# Substitutions in a minibinder for a bacterial bAvd-like protein

## The starting interface

The target was a bacterial bAvd-like domain-containing protein. All complexes described here were modelled, and every binding outcome is a prediction drawn from them, not a measurement.

Target sequence: MSSGSIPTVYVQWETFLHWLLDRTEGFPKRLRFTLTSRIDNRALDVFERLVEARYSRDKINLLSAINRDLEILRLLLRIAHDRRALDHRAFDHATVQIDTTGRMIGGWLRQQRQRSNTR

Starting design: DTQEFRDRLAAAKAASDAAFEEAFENGGDIDDPEFQEQMVEMAIAALRQRIEIVRDSSLSDEDKASAIEVVEPFLRSDQRELAELRANR

Modelled complex:
């Protein structure tokens, strides 16, 4: 359930989280408690940081940290693809969704930097 | 400020990562169903800790609900896995 005040990026990332869990539930057991857990936890960390960014005075640093999280997540998903836990179509889909979120974060970050500069 | 919330989440993540690493270093066998059950129980505990940290935070009630809602499917997935492991013993 979402409120009318939740930014579009929350909806985008929540949708991605549901899709991601459907994929990671099927990962091989040998990856379950290493690669899978790192992917899932990193994706949850992103959402928690998105929520935090609404309240923090440290928005620029938090949004920058989310960008780093997205890069790490992209790397982990490439590893999952290389180990055949994700097929090519699933990996491409994940890349598109991460890039879409990254563009929203980039726009938010530019807005924050402009507000700092126009004071 | 949300620094306490951020610090608590980071500490919980580090503690969980360390516990998983220690279990493997103590000779845990990923193919052993009893070890798998232990690892799923640890994963469930870590997800519950995320929820508790959100609940104890200074976030609005609306944002707390949203943050908890995204964790719950992962928790339910692990709970199903635990039930399956126990049923197959």
């Amino acid at each position: 359930m979402s409120s009318g005040s939740i930014p579009t990026v929350y909806v985008q990332w929540e949708t991605f989280l549901h899709w991601l869990l459907d994929r990671t539930e099927g990962f091989p057991k040998r990856l379950r408690f290493t690669l899978t857990s790192r992917i899932d936890n990193r994706a949850l960390d992103v959402f928690e940081r998105l929520v935090e960014a609404r309240y923090s005075r440290d928005k620029i640093n938090l949004l920058s940290a989310i960008n780093r999280d997205l890069e790490i997540l992209r790397l982990l998903l490439r590893i999952a693809h290389d180990r055949r836990a994700l097929d090519h179509r699933a990996f491409d889909h994940a890349t598109v969704q991460i890039d879409t979120t990254g563009r929203m974060i980039g726009g938010w970050l530019r807005q924050q930097r402009q507000r700092s500069n126009t004071r | 400020d949300t620094q306490e919330f951020r610090d608590r989440l980071a500490a919980a993540k580090a503690a969980s990562d360390a516990a998983f690493e220690e279990a493997f270093e103590n000779g845990g066998d990923i193919d052993d169903p009893e070890f798998q059950e232990q690892m799923v129980e640890m994963a469930i505990a870590a997800l519950r800790q995320r929820i508790e940290i959100v609940r104890d935070s200074s976030l609005s009630d609306e944002d707390k609900a949203s943050a908890i809602e995204v964790v719950e499917p992962f928790l339910r997935s692990d709970q199903r896995e635990l039930a399956e492991l126990r049923a197959n013993r």

The 89-residue binder set three helices against a largely helical surface. Helix 1 followed the target's acidic D45, E48 and E52, while helix 2 contributed R50 and helped surround the target's loop residue F33. The following loop met the target's V51 and Y55, and helix 3 ran across its F47, L44, L17 and L21 toward E25 and R32.

Each variant was made from and compared with the parent sequence, meaning the best design up to that point.

## The acidic stripe and its neighbors

K13→N was predicted to be very harmful. In the parent, binder K13 lay against the target's D45, though also near the like charge of R42. The variant could not be placed with confidence, suggesting that a short, neutral amide serves this acidic stretch less well than a long, positive lysine.

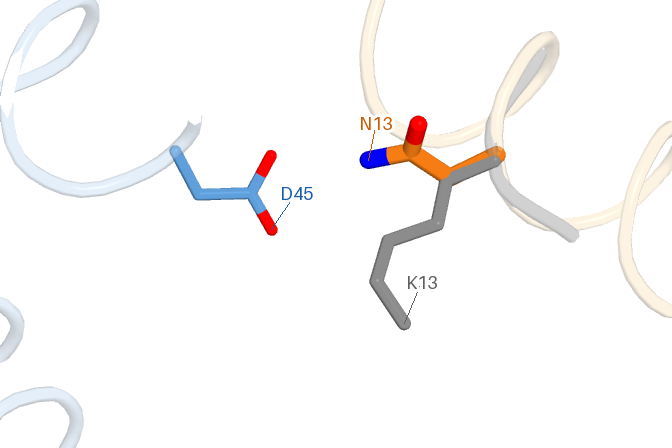
K13→N on the parent's pose beside target D45, with the old side chain gray, the new one orange and target residues blue. The close-ups each come from a single predicted structure, whose polar contacts are dashed; the text goes by what most predictions agree on, which may be fewer bonds.

With R50→E/L59→A, predicted binding was reduced. Binder R50 had formed salt bridges with the target's D45 and E48, hydrogen-bonded to N41 and leaned on L44, while binder L59 had covered V51 and Y55. The binder shifted to another pose, in which E50 met the target's H93 and V96, and A59 grazed R89. Charge reversal beside acidic residues and lost hydrophobic bulk could each have displaced it.

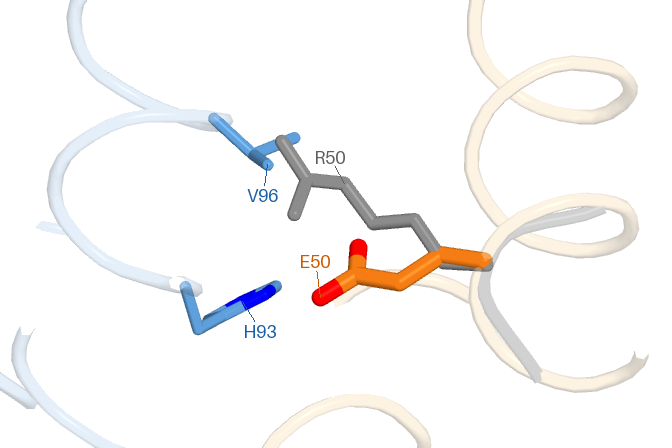
R50→E near target H93 and V96, with the parent binder laid onto the new pose.

The modelled interface deteriorated sharply with R50→S/E81→Q. No reliable arrangement emerged. Serine lacks the reach and charge that supported the R50 network, and glutamine cannot keep the salt bridge from binder E81 to the target's R32. Either loss may have been responsible.

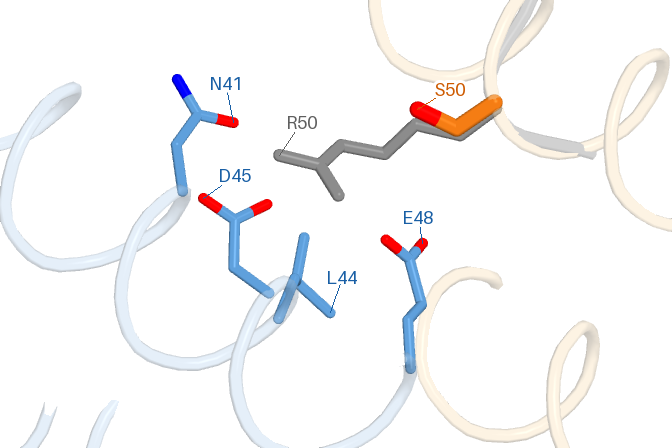
R50→S on the parent's pose, with target N41, L44, D45 and E48.

D1→Q/L9→I was computed to be strongly unfavorable. Binder D1 had only brushed the target's R57, and L9 had rested against E48. The variant's position was uncertain. Isoleucine branches nearer the backbone and may fit this helix less well, but these modest contacts do not explain so large an effect.

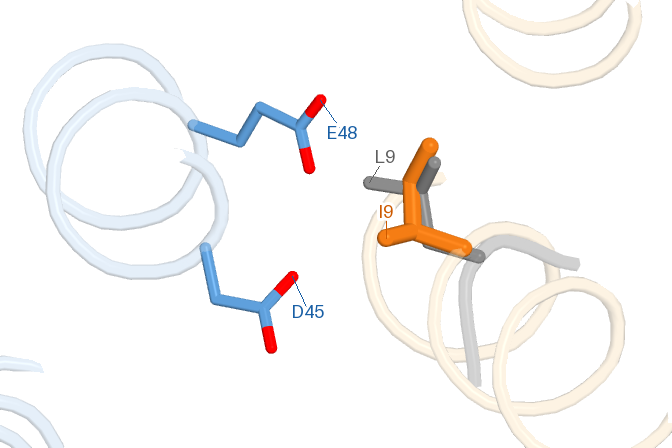
L9→I on the parent's pose, with target D45 and E48.

Predicted binding was greatly reduced by K13→I/A67→Y. The model settled on no dependable pose. The binder again lost its lysine beside the target's D45, and a large ring replaced an alanine that had just reached the target's F47. Crowding was possible, but removing K13 had already been damaging by itself.

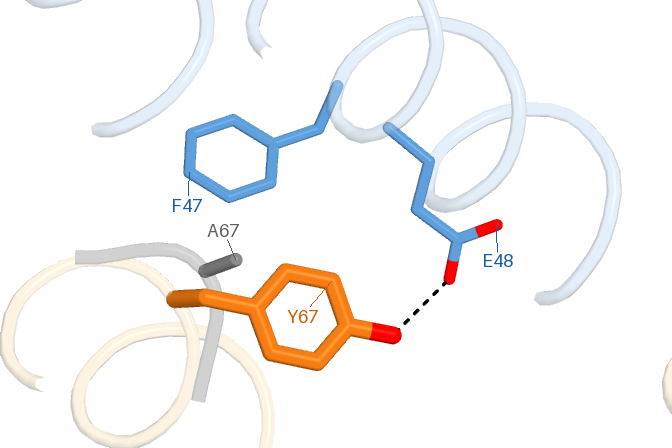
A67→Y beside target F47 and E48.

## Helix 3 and the flanking contacts

R80→L was predicted to be severely harmful. Binder R80 had formed a salt bridge with the target's E25, which leucine cannot do, and the docking became uncertain. The charge pair probably helped secure this end of helix 3.

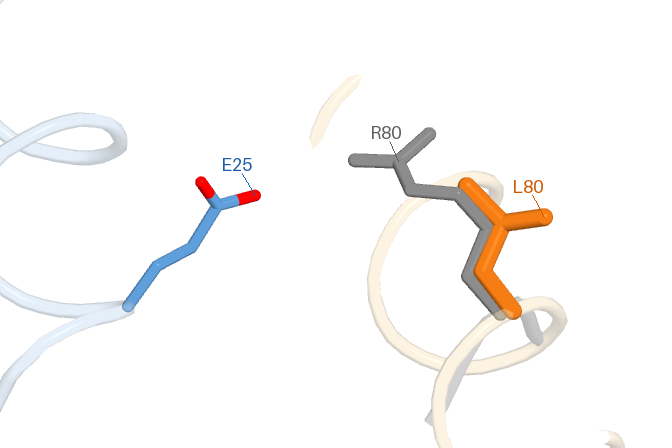
R80→L on the parent's pose, next to target E25.

L59→I/R80→K also made the modelled interface deteriorate greatly. Although both substitutions were conservative, no trustworthy pose remained. Isoleucine may have fitted the target's V51 and Y55 poorly, or lysine may have missed the geometry arginine offered to E25. The pair did not distinguish these possibilities.

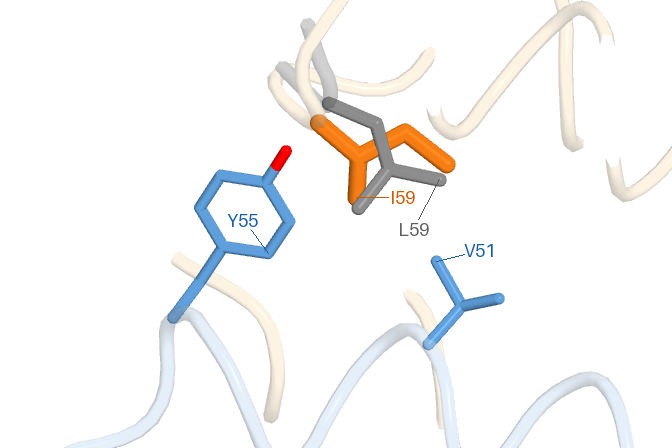
L59→I on the parent's pose, with target V51 and Y55.

E62→N/A67→D was computed to be unfavorable. Binder position 62 had no consistent target partner before or after. D67 put a charge where alanine had bordered the target's F47, and the binder moved to a pose pairing D67 with the target's R89. The new salt bridge apparently did not compensate for leaving the original arrangement.

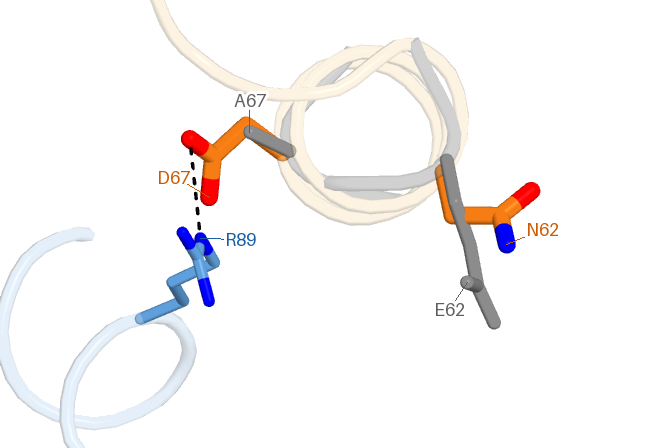
A67→D and E62→N with target R89, the parent binder laid onto the new pose.

For L9→W/D63→T, predicted binding was much reduced. Binder D63 had lain against the target's V51 and Y55, with a hydrogen bond to Y55 and a salt bridge to R54. Threonine removed that charge, while tryptophan added bulk beside the target's E48. Either could explain why the binder no longer had a well-defined position.

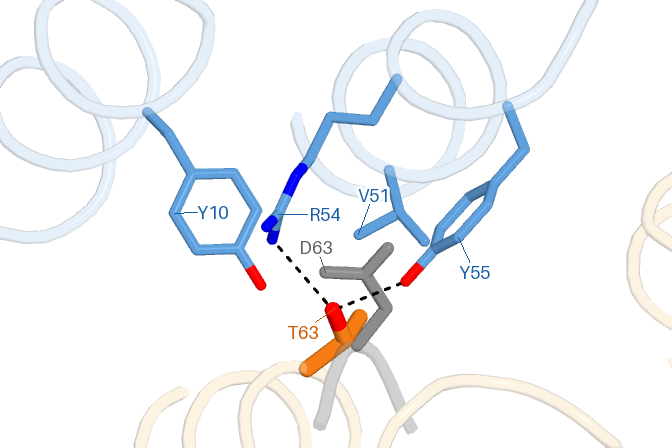
D63→T with target Y10, V51, R54 and Y55.

F5→R was predicted to be highly harmful. The binder's phenylalanine had pressed against the target's E52. Arginine might seem a natural partner for glutamate, yet it gave no convincing complex. The ring may have mattered for its shape or for supporting the binder's own fold.

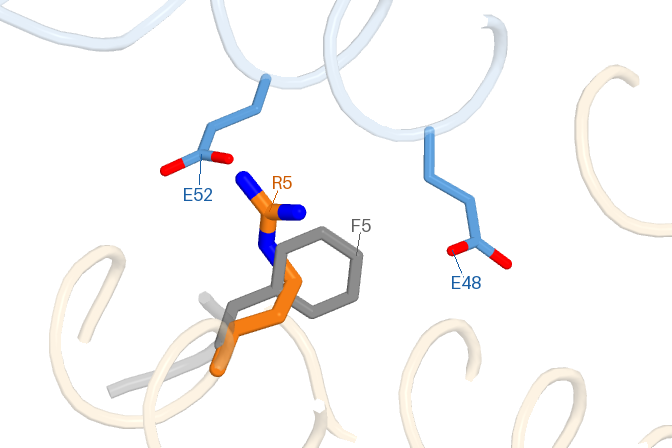
F5→R on the parent's pose, with target E48 and E52.

## Around target F33 and R32

The modelled interface improved with I30→L. Both side chains at this binder loop position touched the target's F33, and the salt bridge from binder D31 to target R30 disappeared. Leucine may have suited the ring or the loop better, though the contacts did not show why. This variant became the parent sequence.

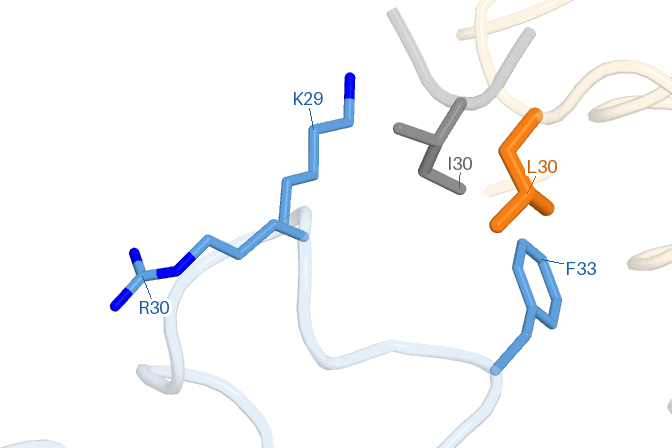
I30→L with target K29, R30 and F33.

E81→N was computed to be unfavorable. The shorter, uncharged asparagine hardly reached the target's R32, with which glutamate had formed a salt bridge. Binder D78 also lost its salt bridge to R32, and binder F74 its contact with the target's L17, suggesting that E81 helped seat a longer stretch of helix 3.

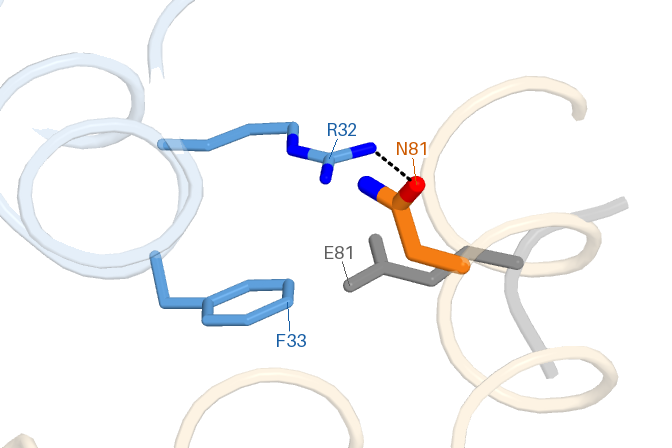
E81→N with target R32 and F33.

## The central patch and the Y55 end

F74→W was predicted to be very harmful. Binder F74 had nestled among the target's L17, L21, D40 and L44. With tryptophan, the placement was unreliable, perhaps because the larger ring system did not fit that space.

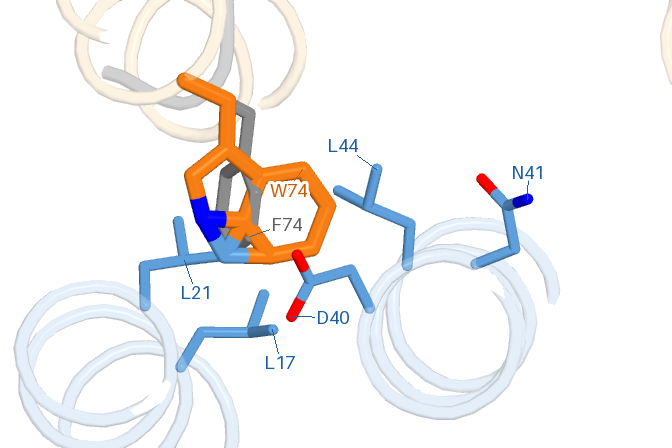
F74→W with target L17, L21, D40, N41 and L44.

With S60→A, predicted binding was greatly improved. Binder S60 had hydrogen-bonded to the target's Y55 through both backbone and side chain, and alanine kept only the backbone bond. The hydroxyl was evidently dispensable, and a methyl group may be easier to shield from water beside an aromatic ring. A60 joined L30 in the parent sequence.

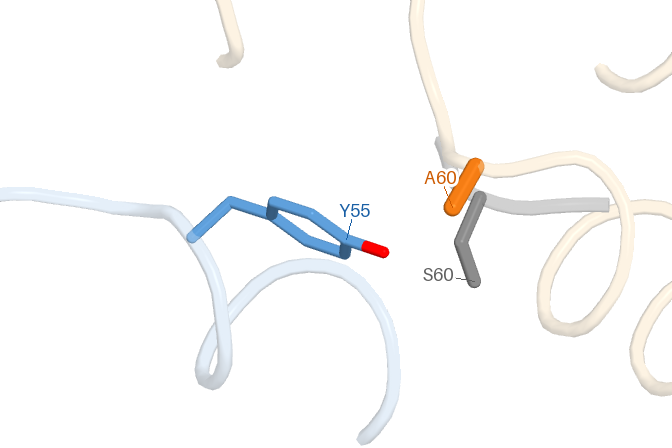
S60→A beside target Y55.

The modelled interface deteriorated markedly with F74→D. The binder's orientation was left unresolved. Aspartate would withdraw the ring from the target's L17, L21 and L44 and bring negative charge near its D40. Taken with the tryptophan variant, this suggested a need for both nonpolar character and a particular size.

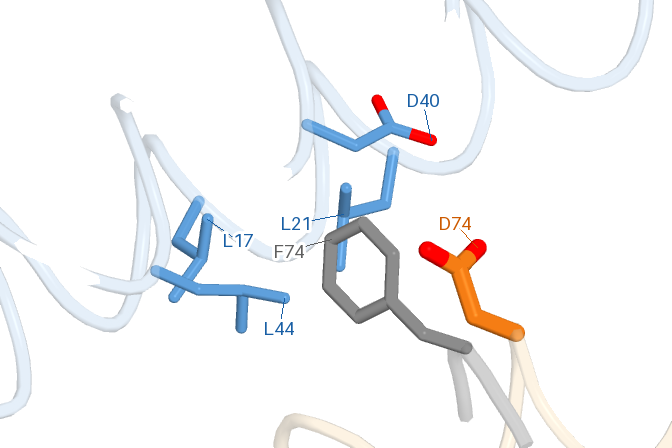
F74→D with target L17, L21, D40 and L44.

Q36→R/S66→L was predicted to be helpful. Binder Q36 had only skimmed the target's F33, whereas arginine lay along F33 and K29 and hydrogen-bonded to the K29 backbone. Binder S66 had touched the target's F47, and leucine extended that contact to I6 and Y10. Binder A60 also settled against Y55. Both longer side chains plausibly filled unused space, but their contributions were not separated. Both were kept.

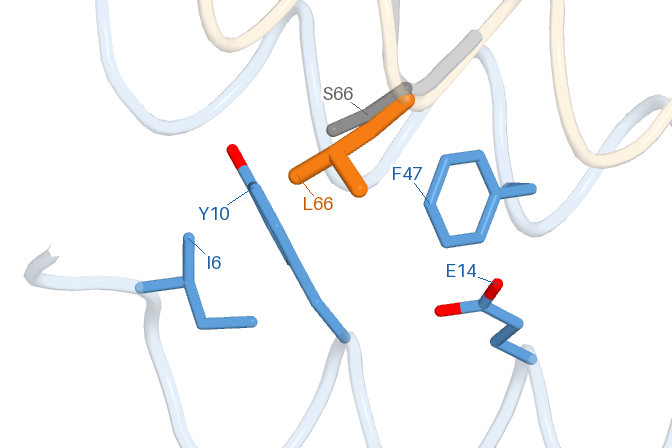
S66→L with target I6, Y10, E14 and F47.

## What the target favors

The best design carried I30→L/Q36→R/S60→A/S66→L. Its modelled interface was confident, and its predicted binding was greatly improved over the start.

Final design: DTQEFRDRLAAAKAASDAAFEEAFENGGDLDDPEFREQMVEMAIAALRQRIEIVRDSSLADEDKALAIEVVEPFLRSDQRELAELRANR

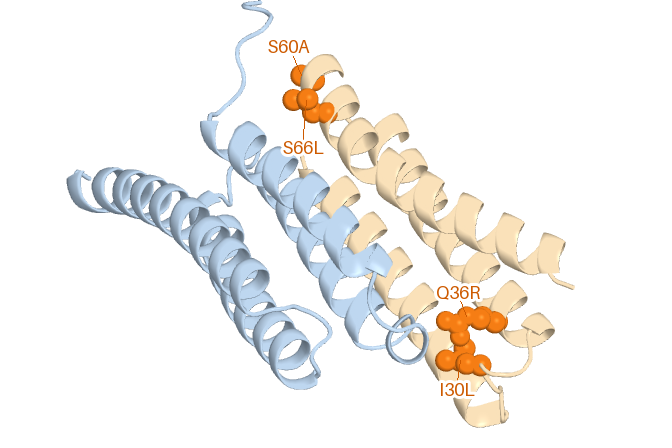
The final complex, with the target pale blue, the binder pale orange and side chains differing from the start as orange spheres.

The predictions favor a hydrophobic center bordered by matched charges. Single substitutions support binder F74 in the target's leucine patch, F5 against E52, L30 against F33 and a small nonpolar A60 beside Y55. They also support binder K13, which in the final model formed salt bridges with the target's D45 and E48, along with R80 opposite E25 and E81 opposite R32.

Paired substitutions give less direct support for binder R50 at the acidic stripe, D63 opposite R54, leucines at 9 and 59, a small A67 by F47, and the longer R36 and L66.

The models argue against removing or reversing the paired charges, replacing F5 with arginine, or making F74 larger or acidic. They favored adjustments at the margins of existing contacts, while new polar contacts made in a displaced pose came with weaker predicted binding.